Substitutions in an antibody Fv against a biotin attachment protein

The target is a biotin attachment protein from Actinomycetes, or possibly one domain of it. All structures and binding effects described here come from computation, and none has been measured.

Target sequence: MSEIVVPKWGLTVEEVTILEWYKKPGDPVAADEPVCLVETDKVTQEIVSQVDGTVLELLAEDGDEVPIGQPIAKLGP

Starting Fv: VH: EVQLVQSGAEVKKPGASVKVSCKASGYTFTIKSIHWVRQAPGQGLEWIGGINRVLGLTKYRRKFQGRVTMTADTSTSTVYMELSSLRSEDTAVYYCTRRTRSSGDYILDYWGQGTLVTVSS VL: DVQVTQSPSSLSASVGDRVTITCRSSQSLEISNRNGLFSWYLHKPGKAPQLLIYGVSNRASGVPDRFSGSGSGTDFTLTISSLQPEDFATYYCLQDFRSPFTFGQGTKVEIK

Predicted structure:
Amino acid sequence: MSEIVVPKWGLTVEEVTILEWYKKPGDPVAADEPVCLVETDKVTQEIVSQVDGTVLELLAEDGDEVPIGQPIAKLGP
Amino acid sequence: EVQLVQSGAEVKKPGASVKVSCKASGYTFTIKSIHWVRQAPGQGLEWIGGINRVLGLTKYRRKFQGRVTMTADTSTSTVYMELSSLRSEDTAVYYCTRRTRSSGDYILDYWGQGTLVTVSS
Amino acid sequence: DVQVTQSPSSLSASVGDRVTITCRSSQSLEISNRNGLFSWYLHKPGKAPQLLIYGVSNRASGVPDRFSGSGSGTDFTLTISSLQPEDFATYYCLQDFRSPFTFGQGTKVEIK
């Protein structure tokens, strides 16, 4: 089991807001594939998966304010 | 099938605190986030804040920051909202509601029955 | 913060009338090719709010087809095509796209 986490994009970014998930439980994910849109200080970015897998669970919801490093999804094989 | 049952009405004096419970039943293990909404007499609905109980993340409307705390007890499938330093304008019916995803959108589909909190001297 | 301005604040109408309620957000709620996070609720005294419309235009389960939602960007509309006696209530829109989540001020619909 792997997790998708909020990556650190810069020295001053401490959290993101989840704007839109592109995936739902059961969906396949490829490495480097965008999985959600987030916002930091009015700049939007995409979070990608580091690995191939299948989405088991979305831990964060659209609208959540989530710290850097926080797991936001669980992946399975 | 999902049901949210809130604790009973409260009468408080200014300066006190109130803690309202919201117990989920049915498919309670799948409920990730609970939000709190209030309605003061003669007023509209006002979002107070919410808790993602899976991640333990909270968010509060700024006017309540510092006076509101939302917590979850997964063993009892209960979420709590505590509001401190009560004022007369906090007199309202307080609702808990489930926020869930439906077809890519989010909805507040199940609501508790409401808890009247009266703050009077 | 996103403000949501709802109009009118109240209205009186007869059974069978077409009723239109509008909400306007202070910021665009569109950031993708999906429906916005915008919904409509019905609220009667002594009852919990009841979901009517979600995702701008989708009717919730059990909601009669006389209720419809539309809009995009900053402008959103709830329409009741033929008002029924059970429809007198206060109606609220909600944006839950950005924290803090904000309701419109409400529209009280009274039957003449």

Binder residues carry H: for the heavy chain or L: for the light chain, while target residues have no prefix. Numbering runs sequentially along each chain and follows no antibody scheme.

The starting design sits on a largely acidic surface. In CDR-H3, H:R99 forms a salt bridge with E61, H:Y106 lies against E61 and D62, and H:R101 hydrogen-bonds to the K23 backbone. H:S33 in CDR-H1 also bonds to E61. CDR-H2 places H:L55 against L59, A60 and Q70, and H:L57 against V66 and P67, while H:N52 and H:K59 engage D64. From the light chain, L:S32 and L:R34 meet E20, and L:R98 pairs with E39. This design is the current lead until a variant improves on it.

Variant 1. The predicted verdict on L:R34Y is greatly reduced binding. The CDR-L1 arginine forms a salt bridge with E20, which a neutral tyrosine cannot do. The variant has no reliable placement on the target, so its contacts are unknown, but the lost charge pairing is a plausible cause.

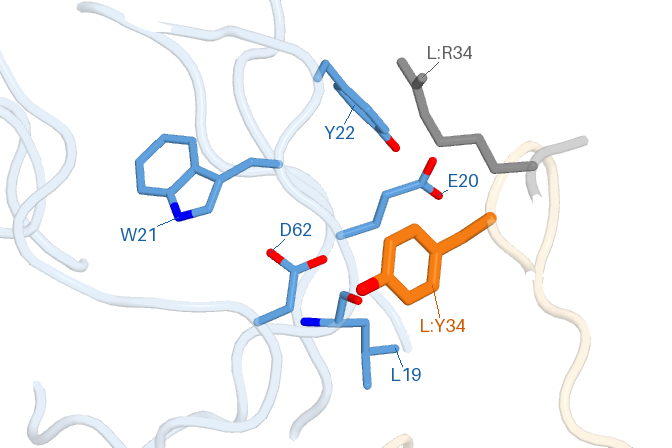
L:R34Y is overlaid on the earlier pose near E20 and D62, with the old side chain gray, the new one orange and target residues blue. Each close-up shows one of several predicted models, with close polar atoms joined by dashes; some don't hold up in repeat predictions, and the text doesn't count them.

Variant 2. Our model suggests that L:S32N does not appreciably affect recognition of the target. Serine and asparagine both hydrogen-bond to E20 from CDR-L1, so either small polar group appears to serve. The current lead keeps its serine.

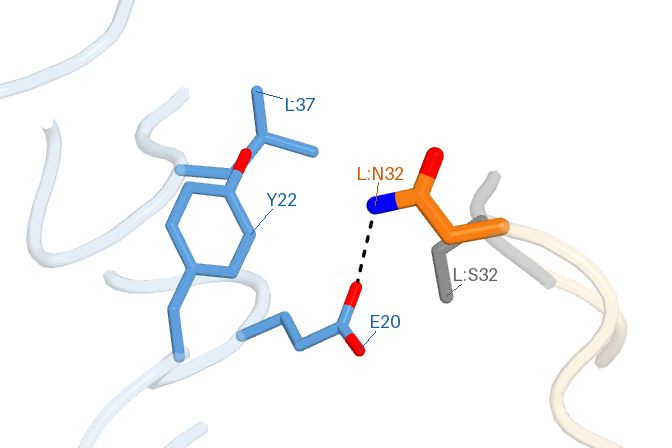
L:S32N is shown with E20, Y22 and L37.

Variant 3. Together, H:L55Y, H:R99E and L:S32T are predicted to render the binder far less potent at binding the target. The original residues touch the L59 patch, E61 and D62, and E20, respectively; their replacements yield no dependable pose. Glutamate at H:99 would turn a salt bridge with E61 into repulsion, making it a natural suspect, although the three effects cannot be separated.

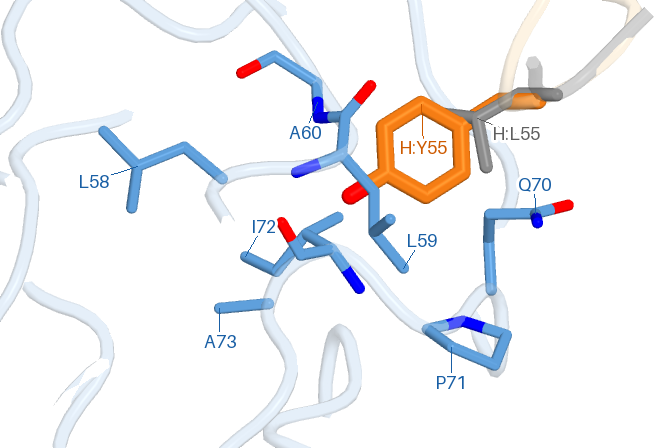
H:L55Y is overlaid on the earlier pose near L59, A60 and Q70.

Variant 4. The computed verdict on H:L57A is much weaker binding. This CDR-H2 leucine rests on V66 and P67, and with alanine the complex cannot be modelled confidently. A lone methyl group is probably too short to cover that nonpolar patch.

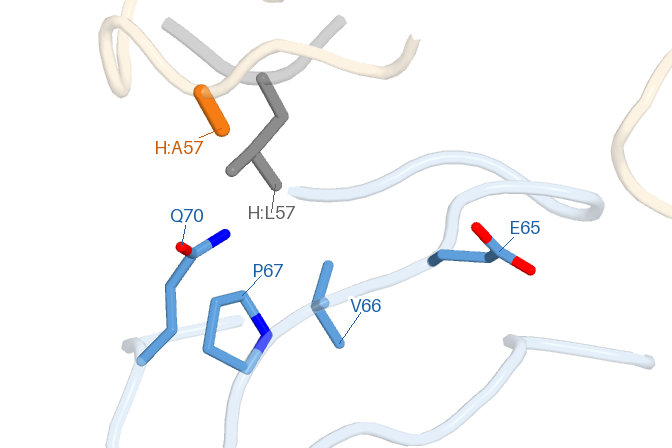
H:L57A is shown with E65, V66, P67 and Q70.

Variant 5. Our model suggests that combining H:L57G, H:Y106R and L:R34I severely hinders recognition. These substitutions remove the leucine on V66 and P67, the ring on E61 and D62, and the charge paired with E20. No convincing pose emerges, and the blame cannot be assigned to any one change.

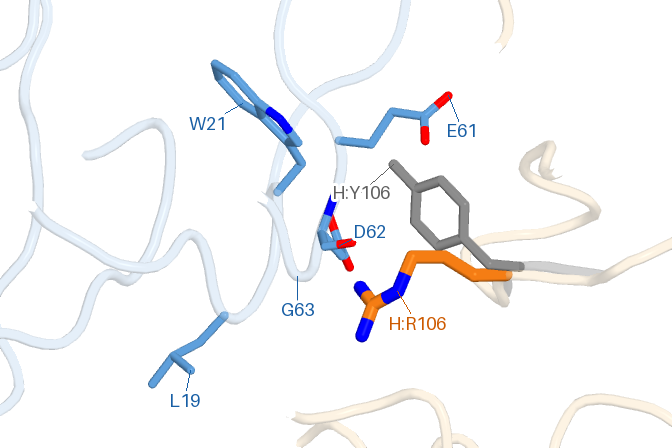
H:Y106R is overlaid on the earlier pose near W21, E61 and D62.

Variant 6. H:L55W is expected to render the binder much less potent at binding. Leucine fits against L59, A60 and Q70, whereas tryptophan leaves the binding mode uncertain. Both are hydrophobic, so the likely problem is the bulk of the indole ring.

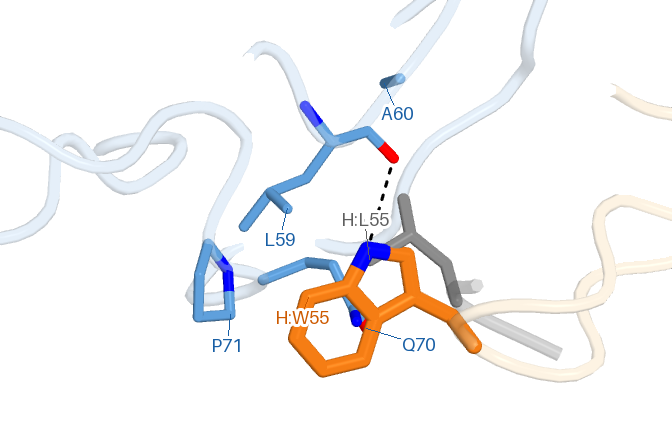
H:L55W is shown with L59, A60, Q70 and P71.

Variant 7. The predicted verdict on H:I107G is improved binding. Neither isoleucine nor glycine keeps a contact with the target from this CDR-H3 position, but L:R34 gains a hydrogen bond to the L19 backbone. Removing the side chain may let neighbouring loops settle differently, though the contacts do not establish this. The variant becomes the current lead.

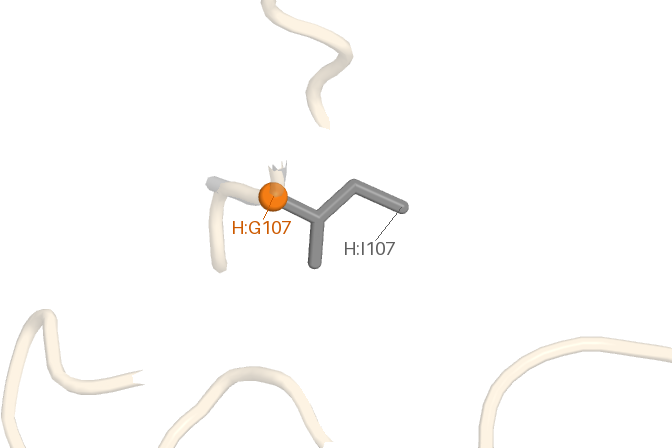
H:I107G is shown with no target residue near enough to draw.

Variant 8. Our model suggests that H:L57I enhances recognition of the target. Leucine touches V66 and P67, while isoleucine rests on V66 alone, so broader contact is not the explanation. Its branching may suit the patch or the loop better while preserving the nonpolar bulk that alanine lacks. The substitution is carried forward.

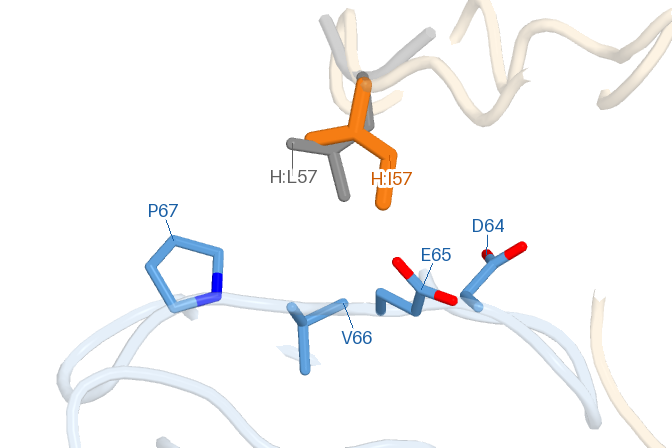
H:L57I is shown with D64, E65, V66 and P67.

Variant 9. H:S33T is predicted to render the binder less potent at binding. Threonine keeps serine's hydrogen bond to E61 and adds packing there, and L:N33 gains contact with E20. However, H:R101 loses its bond to the K23 backbone, suggesting that the extra methyl group shifts the fit. Serine stays.

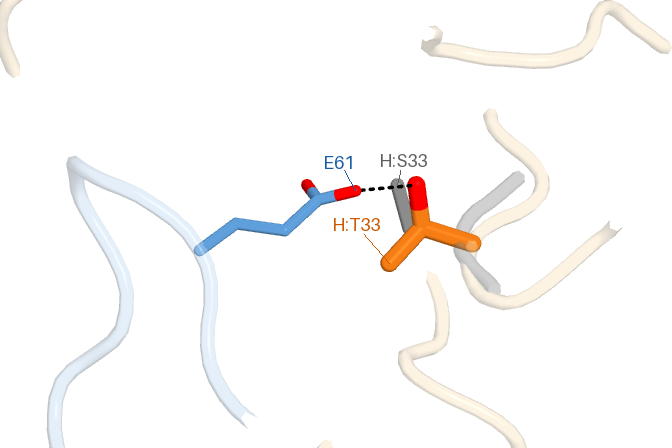
H:S33T is shown with E61.

Variant 10. The modelled verdict on H:K32H is reduced binding. The CDR-H1 lysine grazes E57, L58 and E61, while histidine brushes only E61. The H:S33 backbone gains a bond to E61, but H:R101 again lets go of K23. That loss may contribute, as may the weaker positive charge beside the glutamates.

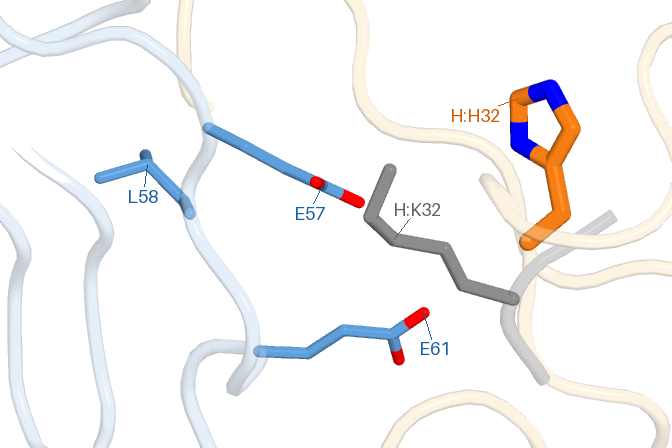
H:K32H is shown with E57, L58 and E61.

Variant 11. Our model suggests that L:N33R, L:N35I and L:S99T together enhance recognition. Where asparagine only skims E20, L:R33 lies against E20 and Y22 and bonds to E20 through its own backbone. L:35 has no lasting target contact before or after, and L:T99 in CDR-L3 brushes G63 as well as the E65 that serine grazes. Elsewhere, H:K59 moves its salt bridge from D64 to E65, and L:S32 loses its bond to E20. The arginine's packing is a plausible contributor, but the credit belongs to the set, and all three enter the current lead.

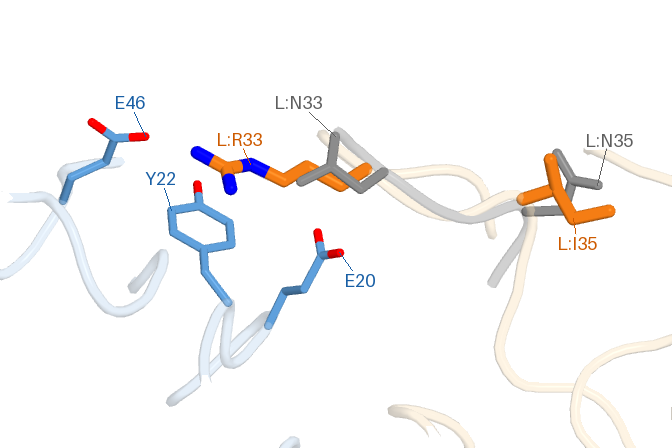
L:N33R and L:N35I are shown with E20, Y22 and E46.

Variant 12. H:L55I is predicted to leave the binder about as potent at binding as before. Isoleucine covers L59, A60 and Q70 just as leucine does. Set beside the tryptophan result, this suggests that size matters more here than branching. Leucine is retained.

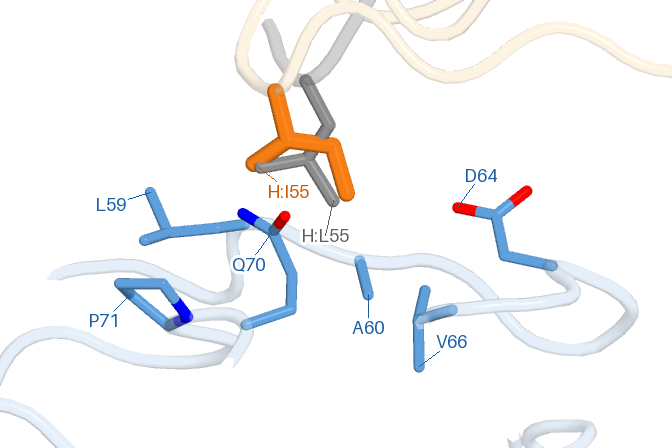
H:L55I is shown with L59, A60 and Q70.

Variant 13. The computed verdict on H:T100P is sharply reduced binding. Neither residue holds a contact with the target, but the adjacent H:R101 loses its bond to the K23 backbone and leans on L58. Proline restricts backbone angles and lacks an amide hydrogen, so it probably distorts CDR-H3.

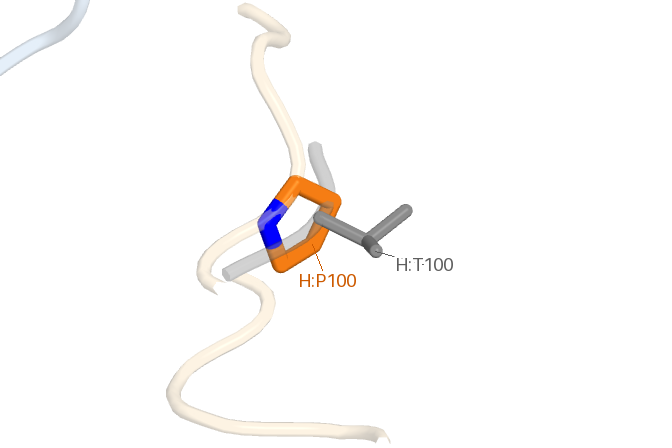
H:T100P is shown with no target residue within drawing range.

Variant 14. Our model suggests that H:S33T, now made in the updated lead, hinders recognition. Threonine again preserves the bond to E61 and adds packing, this time with no loss elsewhere. The contacts do not explain the result, and the lost K23 bond in variant 9 is therefore unlikely to be the whole story.

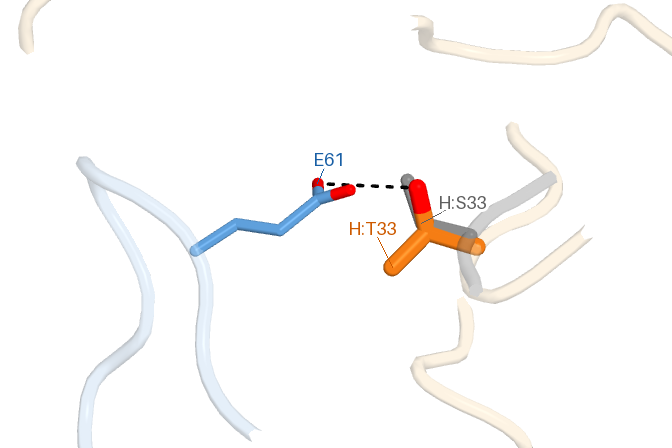
H:S33T is shown with E61 in the updated design.

Variant 15. H:I57F, H:R101G and L:R34S are together expected to render the binder far less potent at binding. Phenylalanine extends the V66 contact to P67 and Q70, while H:L55 loses Q70. Glycine gives up the bonds that H:R101 now makes to the W21 and K23 backbones. L:S34 hydrogen-bonds to E20 but lacks the arginine's bond to L19 and its salt bridge, which in the current lead is with D62. New contacts from H:S103 to E20, W21 and D62 apparently fail to compensate. Losing both arginines is a likely cause, though it is not isolated here.

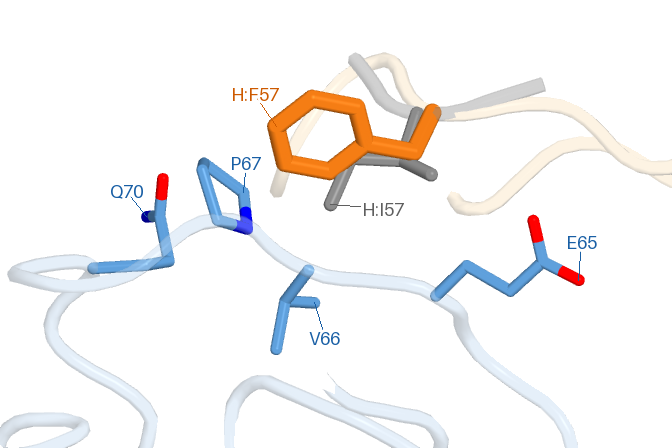
H:I57F is shown with E65, V66, P67 and Q70.

Variant 16. The predicted verdict on L:D96R is greatly weakened binding. This CDR-L3 aspartate has no persistent target contact, yet arginine leaves the Fv without a trustworthy pose. A larger, oppositely charged residue may disturb the binder's own loops, however attractive a positive charge seems for an acidic target.

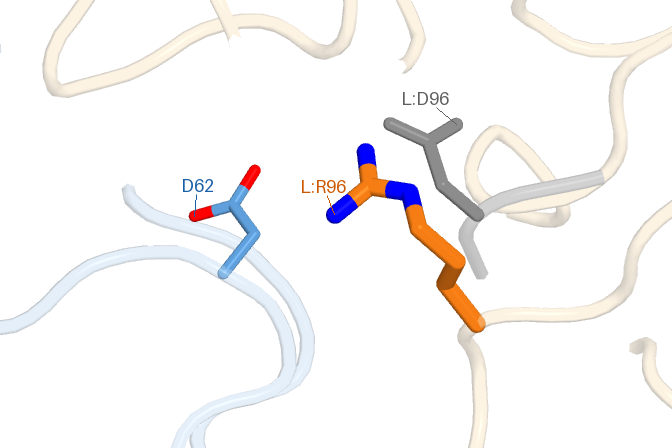
L:D96R is shown with D62.

Variant 17. Our model suggests that H:Y106N strongly hinders recognition. Tyrosine lies across E61 and D62 and bonds to both the backbone and side chain of D62, whereas asparagine scarcely reaches D62. Also lost are the H:R99 salt bridge to E61, the H:R101 bond to K23 and the packing of H:V54 against L59. The ring thus appears to support the wider interface, and it stays.

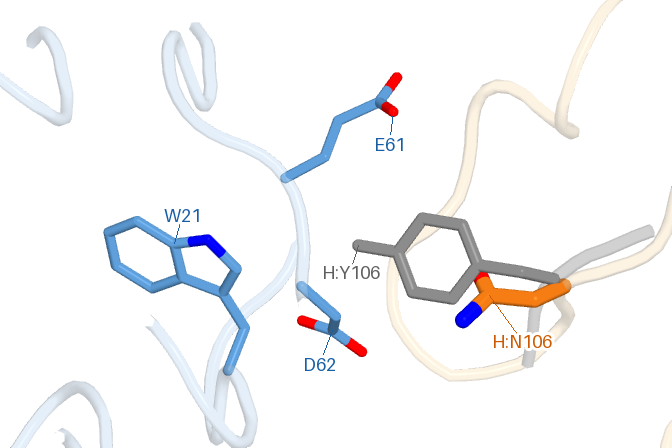
H:Y106N is shown with W21, E61 and D62.

The best design overall is variant 11, which carries H:L57I, H:I107G, L:N33R, L:N35I and L:S99T. It is predicted to bind far better than the starting design, and its interface is modelled with confidence.

Final Fv: VH: EVQLVQSGAEVKKPGASVKVSCKASGYTFTIKSIHWVRQAPGQGLEWIGGINRVLGITKYRRKFQGRVTMTADTSTSTVYMELSSLRSEDTAVYYCTRRTRSSGDYGLDYWGQGTLVTVSS VL: DVQVTQSPSSLSASVGDRVTITCRSSQSLEISRRIGLFSWYLHKPGKAPQLLIYGVSNRASGVPDRFSGSGSGTDFTLTISSLQPEDFATYYCLQDFRTPFTFGQGTKVEIK

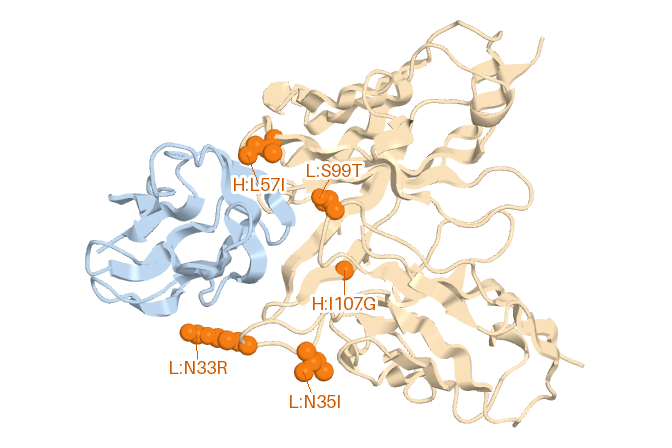
The final complex shows the target in pale blue and the binder in pale orange, with side chains that differ from the start as orange spheres.

The predictions favor a binder that meets this target's acidic residues with well-placed positive charges: H:R99 at E61, L:R34 near E20 and D62, H:K59 at E65 and L:R98 at E39. Of these, only L:R34 is varied alone, so the case for the others rests mainly on their contacts. Around E61 and D62, the preferred residues are the aromatic, hydrogen-bonding H:Y106, the small H:S33 and the charged H:K32, with H:R101 reaching the backbone of W21 and K23.

On the nonpolar patches, the predictions favor medium-sized aliphatic side chains: leucine or isoleucine at H:55, and isoleucine at H:57. They also favor glycine at H:107 and the light-chain set containing L:R33. They argue against tryptophan at H:55, alanine at H:57, proline at H:100 and charge reversal at L:96. The last two positions have no steady contact with the target, so residues that may shape the loops deserve as much care as those that touch it.